Q: How does a binder hold on to a surface where oily and polar groups sit side by side? This site, on a DUF4240 domain-containing protein from Ohtaekwangia, mixes leucine, methionine and tyrosines with glutamates, amides and hydroxyls. Covering the oily parts risks stripping water from their polar neighbors.

The target sequence is MNVLKDLKENVFKVLEDQMALEDFERWLYSSEELQSLMNESVVLEAYTVNYNQRDAKYQLKKAIFKYFGEDEFLLWKVKSNLRDLIANGGNRDRVLNDFYCIGYDGYTFLCYIGYYIYRIEDTEYCGNNLEALLIELKRDCEILLEEIEKQEFENPGFRLNDYRPSDKLEFNPLEVTKKWWNFWR

The starting minibinder is DLEEELERKAREAYFSSLSPAEVRRAAEESAKKYIDPDEKGAELKIALIMRPFMELAEEWKNR

In silico complex, binder last:
């Protein structure tokens, strides 16, 4: 029975604007499997949120994160964003800025992905090959995603707080980190 | 908190000779503490929230 896993993932999608709140509400009211689990507090809490209010997304997060960890959401979010960058899904600037912010919050091994936002801006000013840069970004995202998935497979309780980058990832941040921290000074 | 209250109401029906309809009304009153009655679709939400507990109350009455 994986409908509780579906509930968790759909909440994550709503919080990341990958699923509309209206579609999530419709899913809730049509899911007989979830309704049979109303004795689970997480399910009951999801159904008691008022989805017609302006702050419904915040109330949903507050209600559900009593039962799911912030670190679990962060891991899901990072993987989802890496997949978006690999697929060139059209959210590149937002996703790169988000990696930059996550790195600033202490996950410094993600900074080298986020720093691509400045490298891309430099190609606009300096006439560097944007296509080659985007291929490099895709490869770096693929390497990081593969490492995260390897860690999850080897350690089912893996979370980003426990993650240590491979030797390969450490070399990449040095190349771009100077530009990043000079910008923030 | 609401789950516990609804389960308690279902048990009260089992021990108190209340009809399923009377238990339903009492449980609906309890759920209204948590569901704004003026929100769109409030009646549907209350019905969906209560249904498994009302089914449990029926099972207990029939044992």
């Amino acid at each position: 029975m994986n409908v509780l896993k579906d509930l968790k993932e759909n909440v994550f999608k709503v919080l990341e604007d990958q699923m509309a709140l209206e579609d999530f509400e419709r899913w809730l009211y049509s899911s007989e499997e979830l309704q049979s689990l109303m004795n689970e507090s997480v399910v009951l809490e999801a159904y008691t949120v008022n989805y017609n209010q302006r702050d419904a997304k915040y109330q949903l997060k507050k209600a559900i994160f009593k039962y799911f960890g912030e670190d679990e959401f962060l891991l899901w979010k990072v993987k989802s964003n890496l997949r978006d960058l690999i697929a060139n899904g059209g959210n590149r600037d937002r996703v790169l800025n988000d990696f930059y912010c996550i790195g600033y919050d202490g996950y410094t091994f993600l900074c080298y992905i986020g720093y691509y936002i400045y490298r891309i801006e430099d190609t606009e000013y300096c006439g560097n090959n944007l296509e080659a840069l985007l291929i490099e970004l895709k490869r770096d995202c693929e390497i990081l995603l593969e490492e995260i998935e390897k860690q999850e497979f080897e350690n089912p309780g893996f979370r980003l707080n426990d993650y240590r980058p491979s030797d390969k990832l450490e070399f990449n941040p040095l190349e771009v980190t100077k530009k990043w921290w000079n910008f923030w000074r | 908190d609401l789950e516990e209250e609804l389960e308690r109401k279902a048990r009260e029906a089992y021990f108190s000779s209340l009809s399923p309809a009377e238990v339903r009304r009492a449980a609906e009153e309890s759920a209204k503490k948590y569901i704004d009655p003026d929100e769109k679709g409030a009646e549907l939400k209350i019905a969906l929230i209560m249904r498994p507990f009302m089914e449990l109350a029926e099972e207990w009455k029939n044992r």

A: The general answer is to bury nonpolar surface while giving any buried polar group a new partner. All structures and binding effects discussed here are computed estimates, untested by experiment. The starting binder has no reliable placement on the target.

Q: What does Leu2Val/Pro52Val do to the binder?

A: It is predicted to strengthen binding, and becomes the current lead. The binder now takes a defined position, with Val52 in its third helix resting against target Met38. Val2, in the first helix, has no consistent partner. Proline lacks the backbone NH that a helix uses for hydrogen bonding, so replacing it may steady the helix, though the pair doesn't reveal which substitution matters.

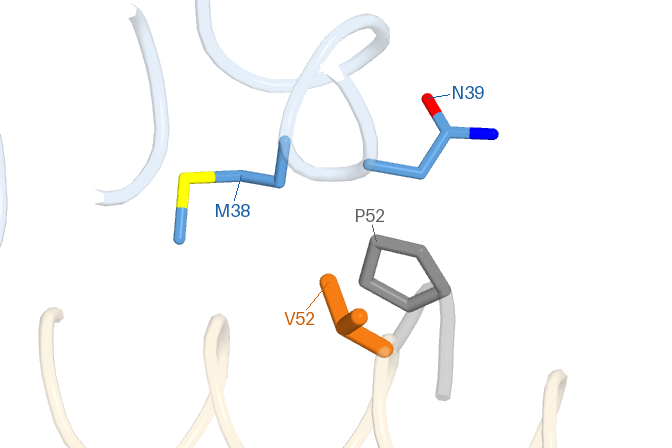
Pro52Val near target Met38 and Asn39, with the old side chain gray, the new one orange and target residues blue. In every panel, a dashed line is a polar contact in that particular model; some don't hold up in repeat predictions, and the text doesn't count them.

Q: What about Asp1Ser/Lys40Pro, both in loops?

A: The predicted effect is strongly negative, so the lead is unchanged. Binder Asp1 has no steady contact to lose, but the backbone of binder Lys40 hydrogen-bonds to target Tyr29 and Asn52. The variant has no dependable binding position. Proline may disrupt those bonds by removing an NH and constraining the loop, although Ser1 could also contribute.

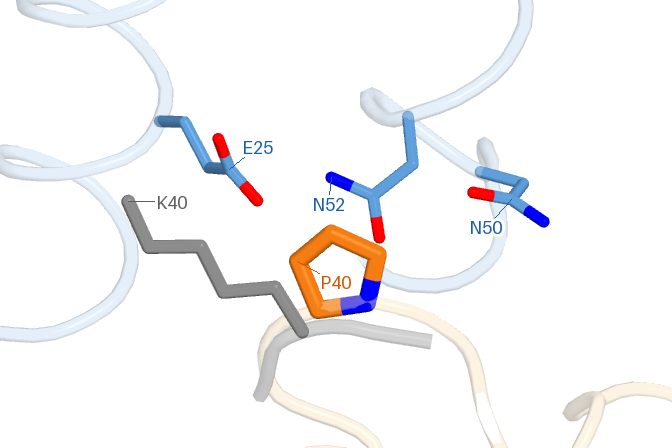
Lys40Pro with target Glu25, Asn50 and Asn52.

Q: How does Ile35Val/Lys45Met compare?

A: It is expected to be a much weaker binder and is set aside. In the lead, loop residue Ile35 touches target Thr48. Lys45, in the binder's third helix, lies against target Tyr29 and Tyr47 and hydrogen-bonds to the backbone of target Tyr47 and Val49. With both replaced, the binder cannot be placed reliably. Methionine offers a similarly long chain but cannot donate those bonds, a plausible cause alongside the shorter valine.

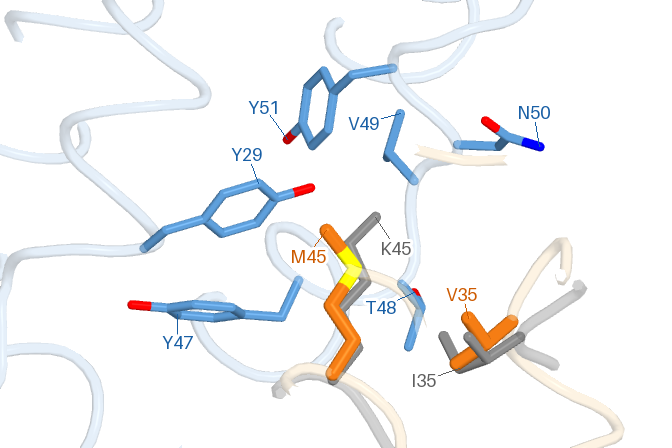
Ile35Val/Lys45Met with target Tyr29, Tyr47, Thr48 and Val49.

Q: And Asp38Asn/Lys40Arg, in the loop before the third helix?

A: This variant is far superior by the score and becomes the current lead. Arg40 keeps the backbone bonds to target Tyr29 and Asn52, adds packing against target Glu25 and Asn52, and forms a salt bridge with that glutamate. Arginine's broad, far-reaching charged group probably meets the carboxylate more easily than lysine's amine. Asn38 only grazes target Asn52, where aspartate has no steady contact. The contacts point to Arg40, but removing the negative charge may help too.

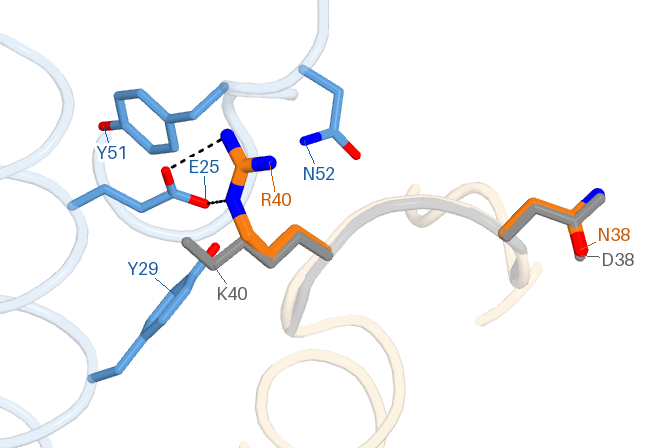
Asp38Asn/Lys40Arg with target Glu25, Tyr29, Tyr51 and Asn52.

Q: What happens with Arg51Phe in the third helix?

A: It is predicted to weaken binding greatly and is not kept. Binder Arg51 hydrogen-bonds to the backbone of target Gln35, whereas phenylalanine has no side-chain donor and finds no lasting contact. The binder's first helix also suffers: Val2, which in this lead touches target Leu44, loses that contact, and Glu3 loses its bond to target Ser41.

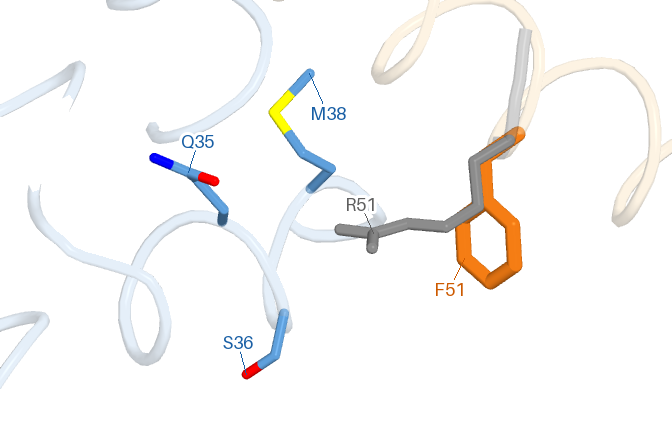
Arg51Phe beside target Gln35, Ser36 and Met38.

Q: And Arg51Leu at the same position?

A: That is far inferior by the score too, so arginine stays. Leucine makes no steady contact, the binder shifts, and the same first-helix contacts disappear. Since an aromatic ring and a smaller aliphatic group fare alike, the missing hydrogen bond is a likelier explanation than shape alone.

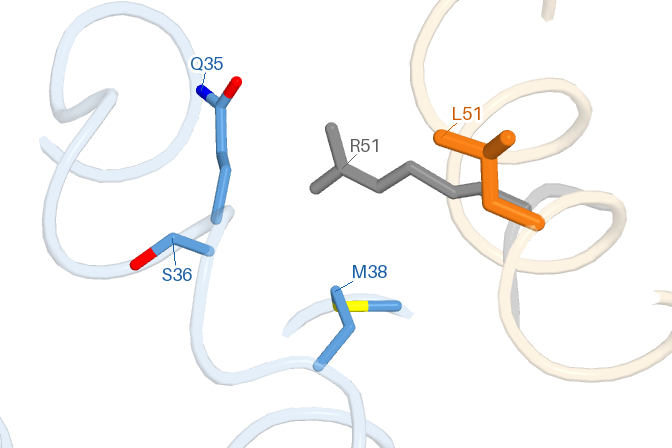
Arg51Leu beside target Gln35, Ser36 and Met38.

Q: Glu3Lys reverses a charge in the first helix. What follows?

A: The predicted effect is positive, and Lys3 joins the current lead. Glu3 hydrogen-bonds to target Ser41 and lies against it and target Leu44. Lysine keeps the leucine contact but reaches target Asn39, packing there and bonding to its backbone. Tyr34, in the binder's second helix, also gains contact with target Thr48. An amine suits a backbone carbonyl, and a positive charge may be more comfortable near target Glu45.

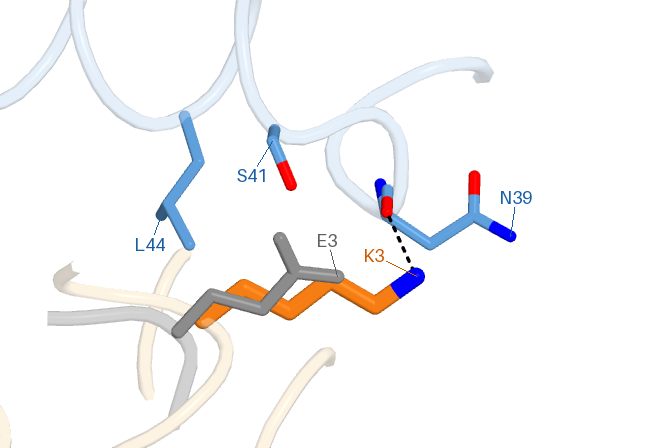
Glu3Lys with target Asn39, Ser41 and Leu44.

Q: How does Arg40Leu/Leu48Ile fare?

A: It is predicted to be very harmful and is dropped. Leu40 only brushes target Glu25, Tyr29 and Asn52, without Arg40's salt bridge or backbone bonds. In the third helix, Ile48 covers target Gln35, Met38 and Tyr47 as leucine does, which suggests that the loop substitution does most of the damage. Binder Lys3 and Leu6 also come away from target Leu44.

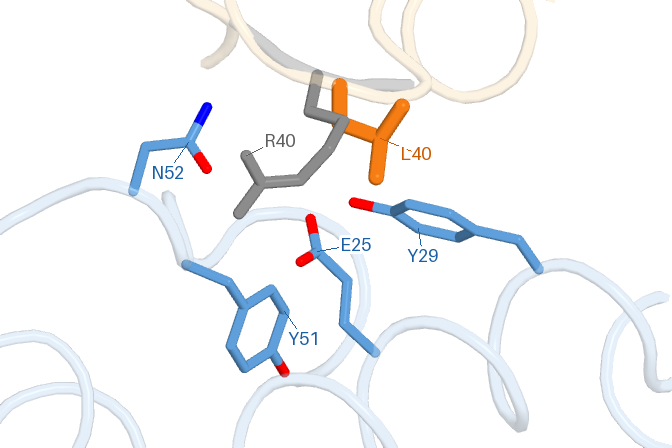
Arg40Leu with target Glu25, Tyr29, Tyr51 and Asn52.

Q: What of Leu6Lys/Leu44Phe, in the binder's first and third helices?

A: A much weaker binder is expected, so both leucines stay. Binder Phe44 rests on target Tyr29, like the leucine it replaces. Lys6, however, gives up Leu6's contact with target Leu44. Binder Val2 and Lys3 leave that residue too, and the bond to target Asn39 goes, while binder Ile35 gains contact with target Thr48. A charge may be breaking up a small hydrophobic cluster, though the bulkier ring could share the blame.

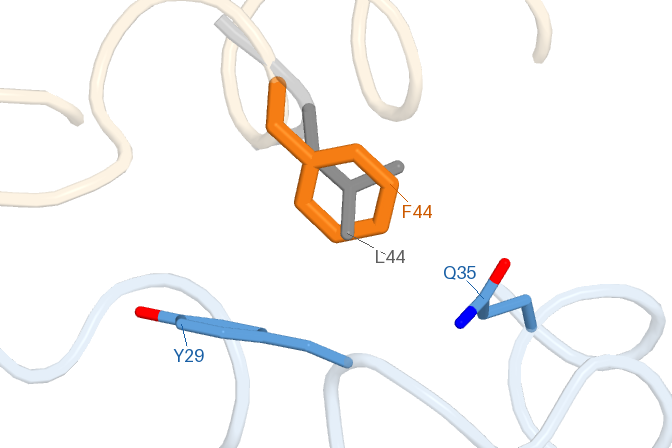
Binder Leu44Phe near target Tyr29 and Gln35.

Q: What does Lys45Leu/Val52Leu do in the third helix?

A: It is predicted to weaken binding sharply, and the lead stands. There, Lys45 hydrogen-bonds to target Tyr29 as well as the backbone of target Tyr47 and Val49, and Val52 touches target Met38. The variant has no trustworthy placement. Leucine, like methionine, cannot supply lysine's bonds, which supports a need for a donor at binder position 45, although neither replacement occurs alone.

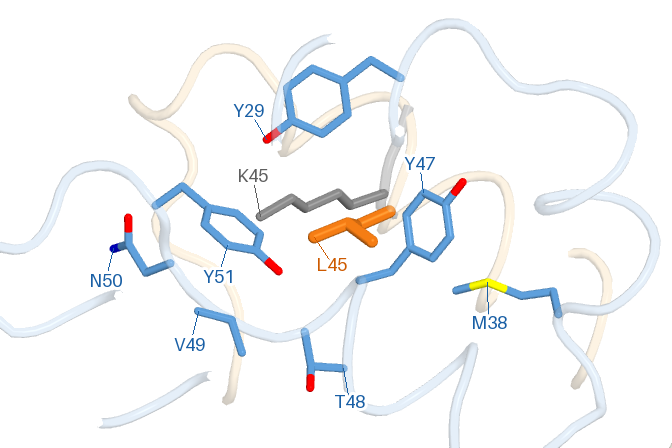
Lys45Leu with target Tyr29, Met38, Tyr47 and Val49.

Q: And Arg40His/Lys45Arg?

A: It is inferior by the score and is not carried forward. Arg45 reproduces lysine's packing and hydrogen bonds, consistent with that need for a donor. His40 keeps only the backbone bond to target Tyr29, losing the contacts with target Glu25 and Asn52. Histidine is shorter than arginine and mostly neutral, so the lost salt bridge may explain the decline, despite a new bond from binder Glu39 to target Asn50.

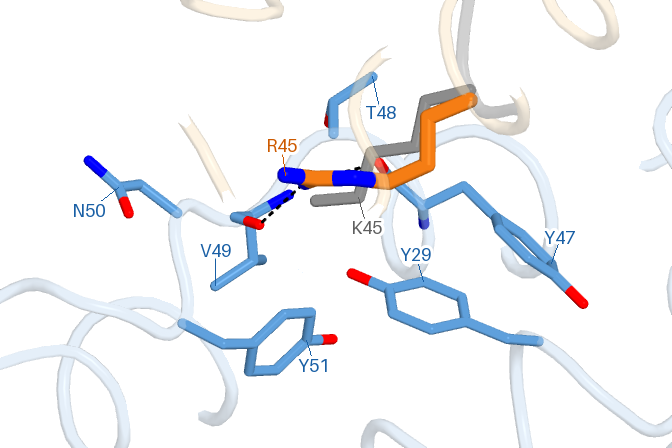
Lys45Arg with target Tyr29, Tyr47, Val49 and Asn50.

Q: Where does Lys3Asn/Glu39Thr stand?

A: Its predicted effect is strongly negative, leaving the lead as it is. Binder Lys3 engages target Asn39 and Leu44, and the binder's loop residue Glu39 lies against target Asn50, but the variant settles into no clear position. Both new side chains are shorter and may fall short of these partners. Their separate effects are unknown.

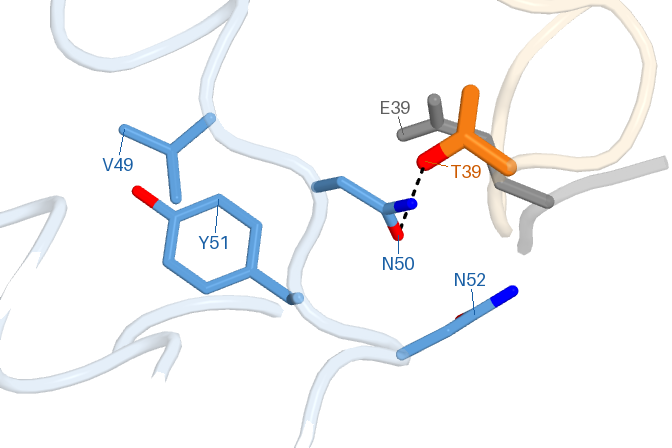
Glu39Thr near target Val49, Asn50, Tyr51 and Asn52.

Q: What is the result of Leu6Ala/Gly41Asn?

A: It is far inferior by the score and is discarded. In the binder's loop, Gly41 hardly meets target Tyr29, while Asn41 packs against it and bonds to target Glu25. The binder shifts and gains contacts with target Thr48, Met38 and Gln35. Yet Ala6 no longer reaches target Leu44, binder Val2 and Lys3 lose it as well, and the bond to target Asn39 breaks. As with Leu6Lys, the first helix loosens, and the new contacts apparently cannot compensate.

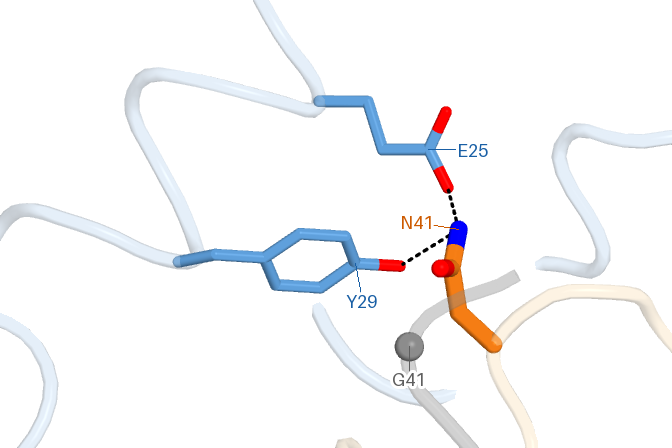
Gly41Asn with target Glu25 and Tyr29.

Q: What does Val2His do on its own?

A: It is predicted to be harmful, so valine stays. In the current lead, Val2 sits against target Leu44 and Thr48. Histidine holds neither, and binder Lys3 also slips off target Leu44, although binder Ile35 picks up target Thr48. A polar, flat ring seems to fit this patch less well than a branched aliphatic group.

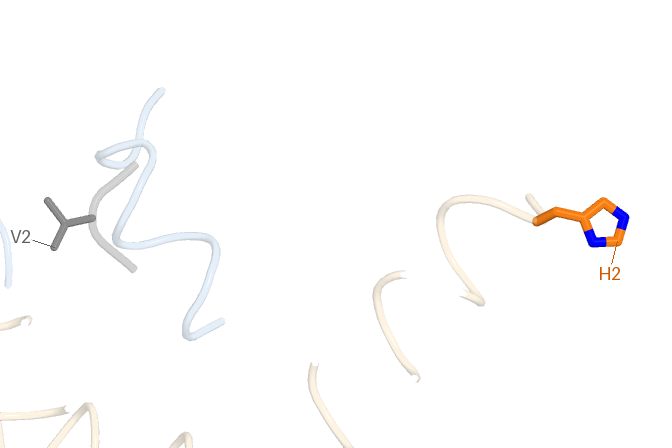
Val2His, with no target residue close enough to be drawn.

Q: And Val2Ile?

A: It is predicted to be harmless, with essentially no change, and the lead keeps valine. Isoleucine retains target Leu44 and Thr48 and also reaches target Glu45, while binder Ile35 replaces binder Tyr34 against that threonine. Branched aliphatic character appears sufficient, and the extra carbon brings no evident gain.

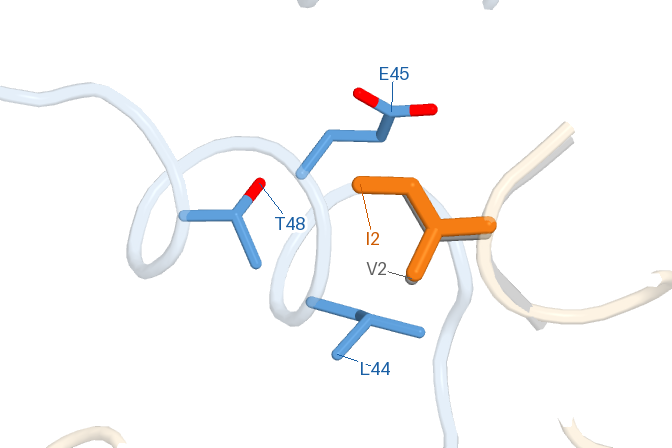
Val2Ile with target Leu44, Glu45 and Thr48.

Q: Which design comes out best overall?

A: The one carrying Leu2Val/Glu3Lys/Asp38Asn/Lys40Arg/Pro52Val. It is expected to be a much stronger binder than the start, and its interface is modeled with confidence.

Its sequence is DVKEELERKAREAYFSSLSPAEVRRAAEESAKKYIDPNERGAELKIALIMRVFMELAEEWKNR

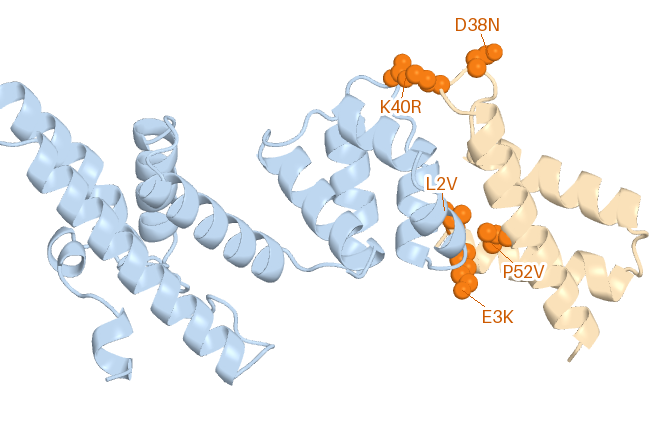
The whole final complex, with the target pale blue, the binder pale orange and side chains that differ from the start as orange spheres.

Q: What does this target want from a binder?

A: The predictions favor nonpolar packing combined with long, positively charged hydrogen-bond donors. Binder position 45 needs a donor that can lie along target Tyr29 and Tyr47 and reach the backbone of target Tyr47 and Val49. Lysine does so, and arginine makes the same contacts. Arginine is favored at binder position 40, facing target Glu25, and at 51, facing the backbone of target Gln35. Lysine is favored at 3, facing the backbone of target Asn39.

For packing, the predictions favor valine or isoleucine at binder position 2 and leucine at 6, around target Leu44. Along the binder's third helix, Leu44, Leu48 and Val52 cover target Tyr29, Gln35, Tyr47 and Met38.

They argue against hydrophobic replacements for the donors at binder positions 40, 45 and 51, proline at 40 or 52, histidine at 2 or 40, and a small or charged residue at 6. Only positions 2, 3 and 51 are varied alone, so the other preferences are inferred from paired substitutions and modeled contacts.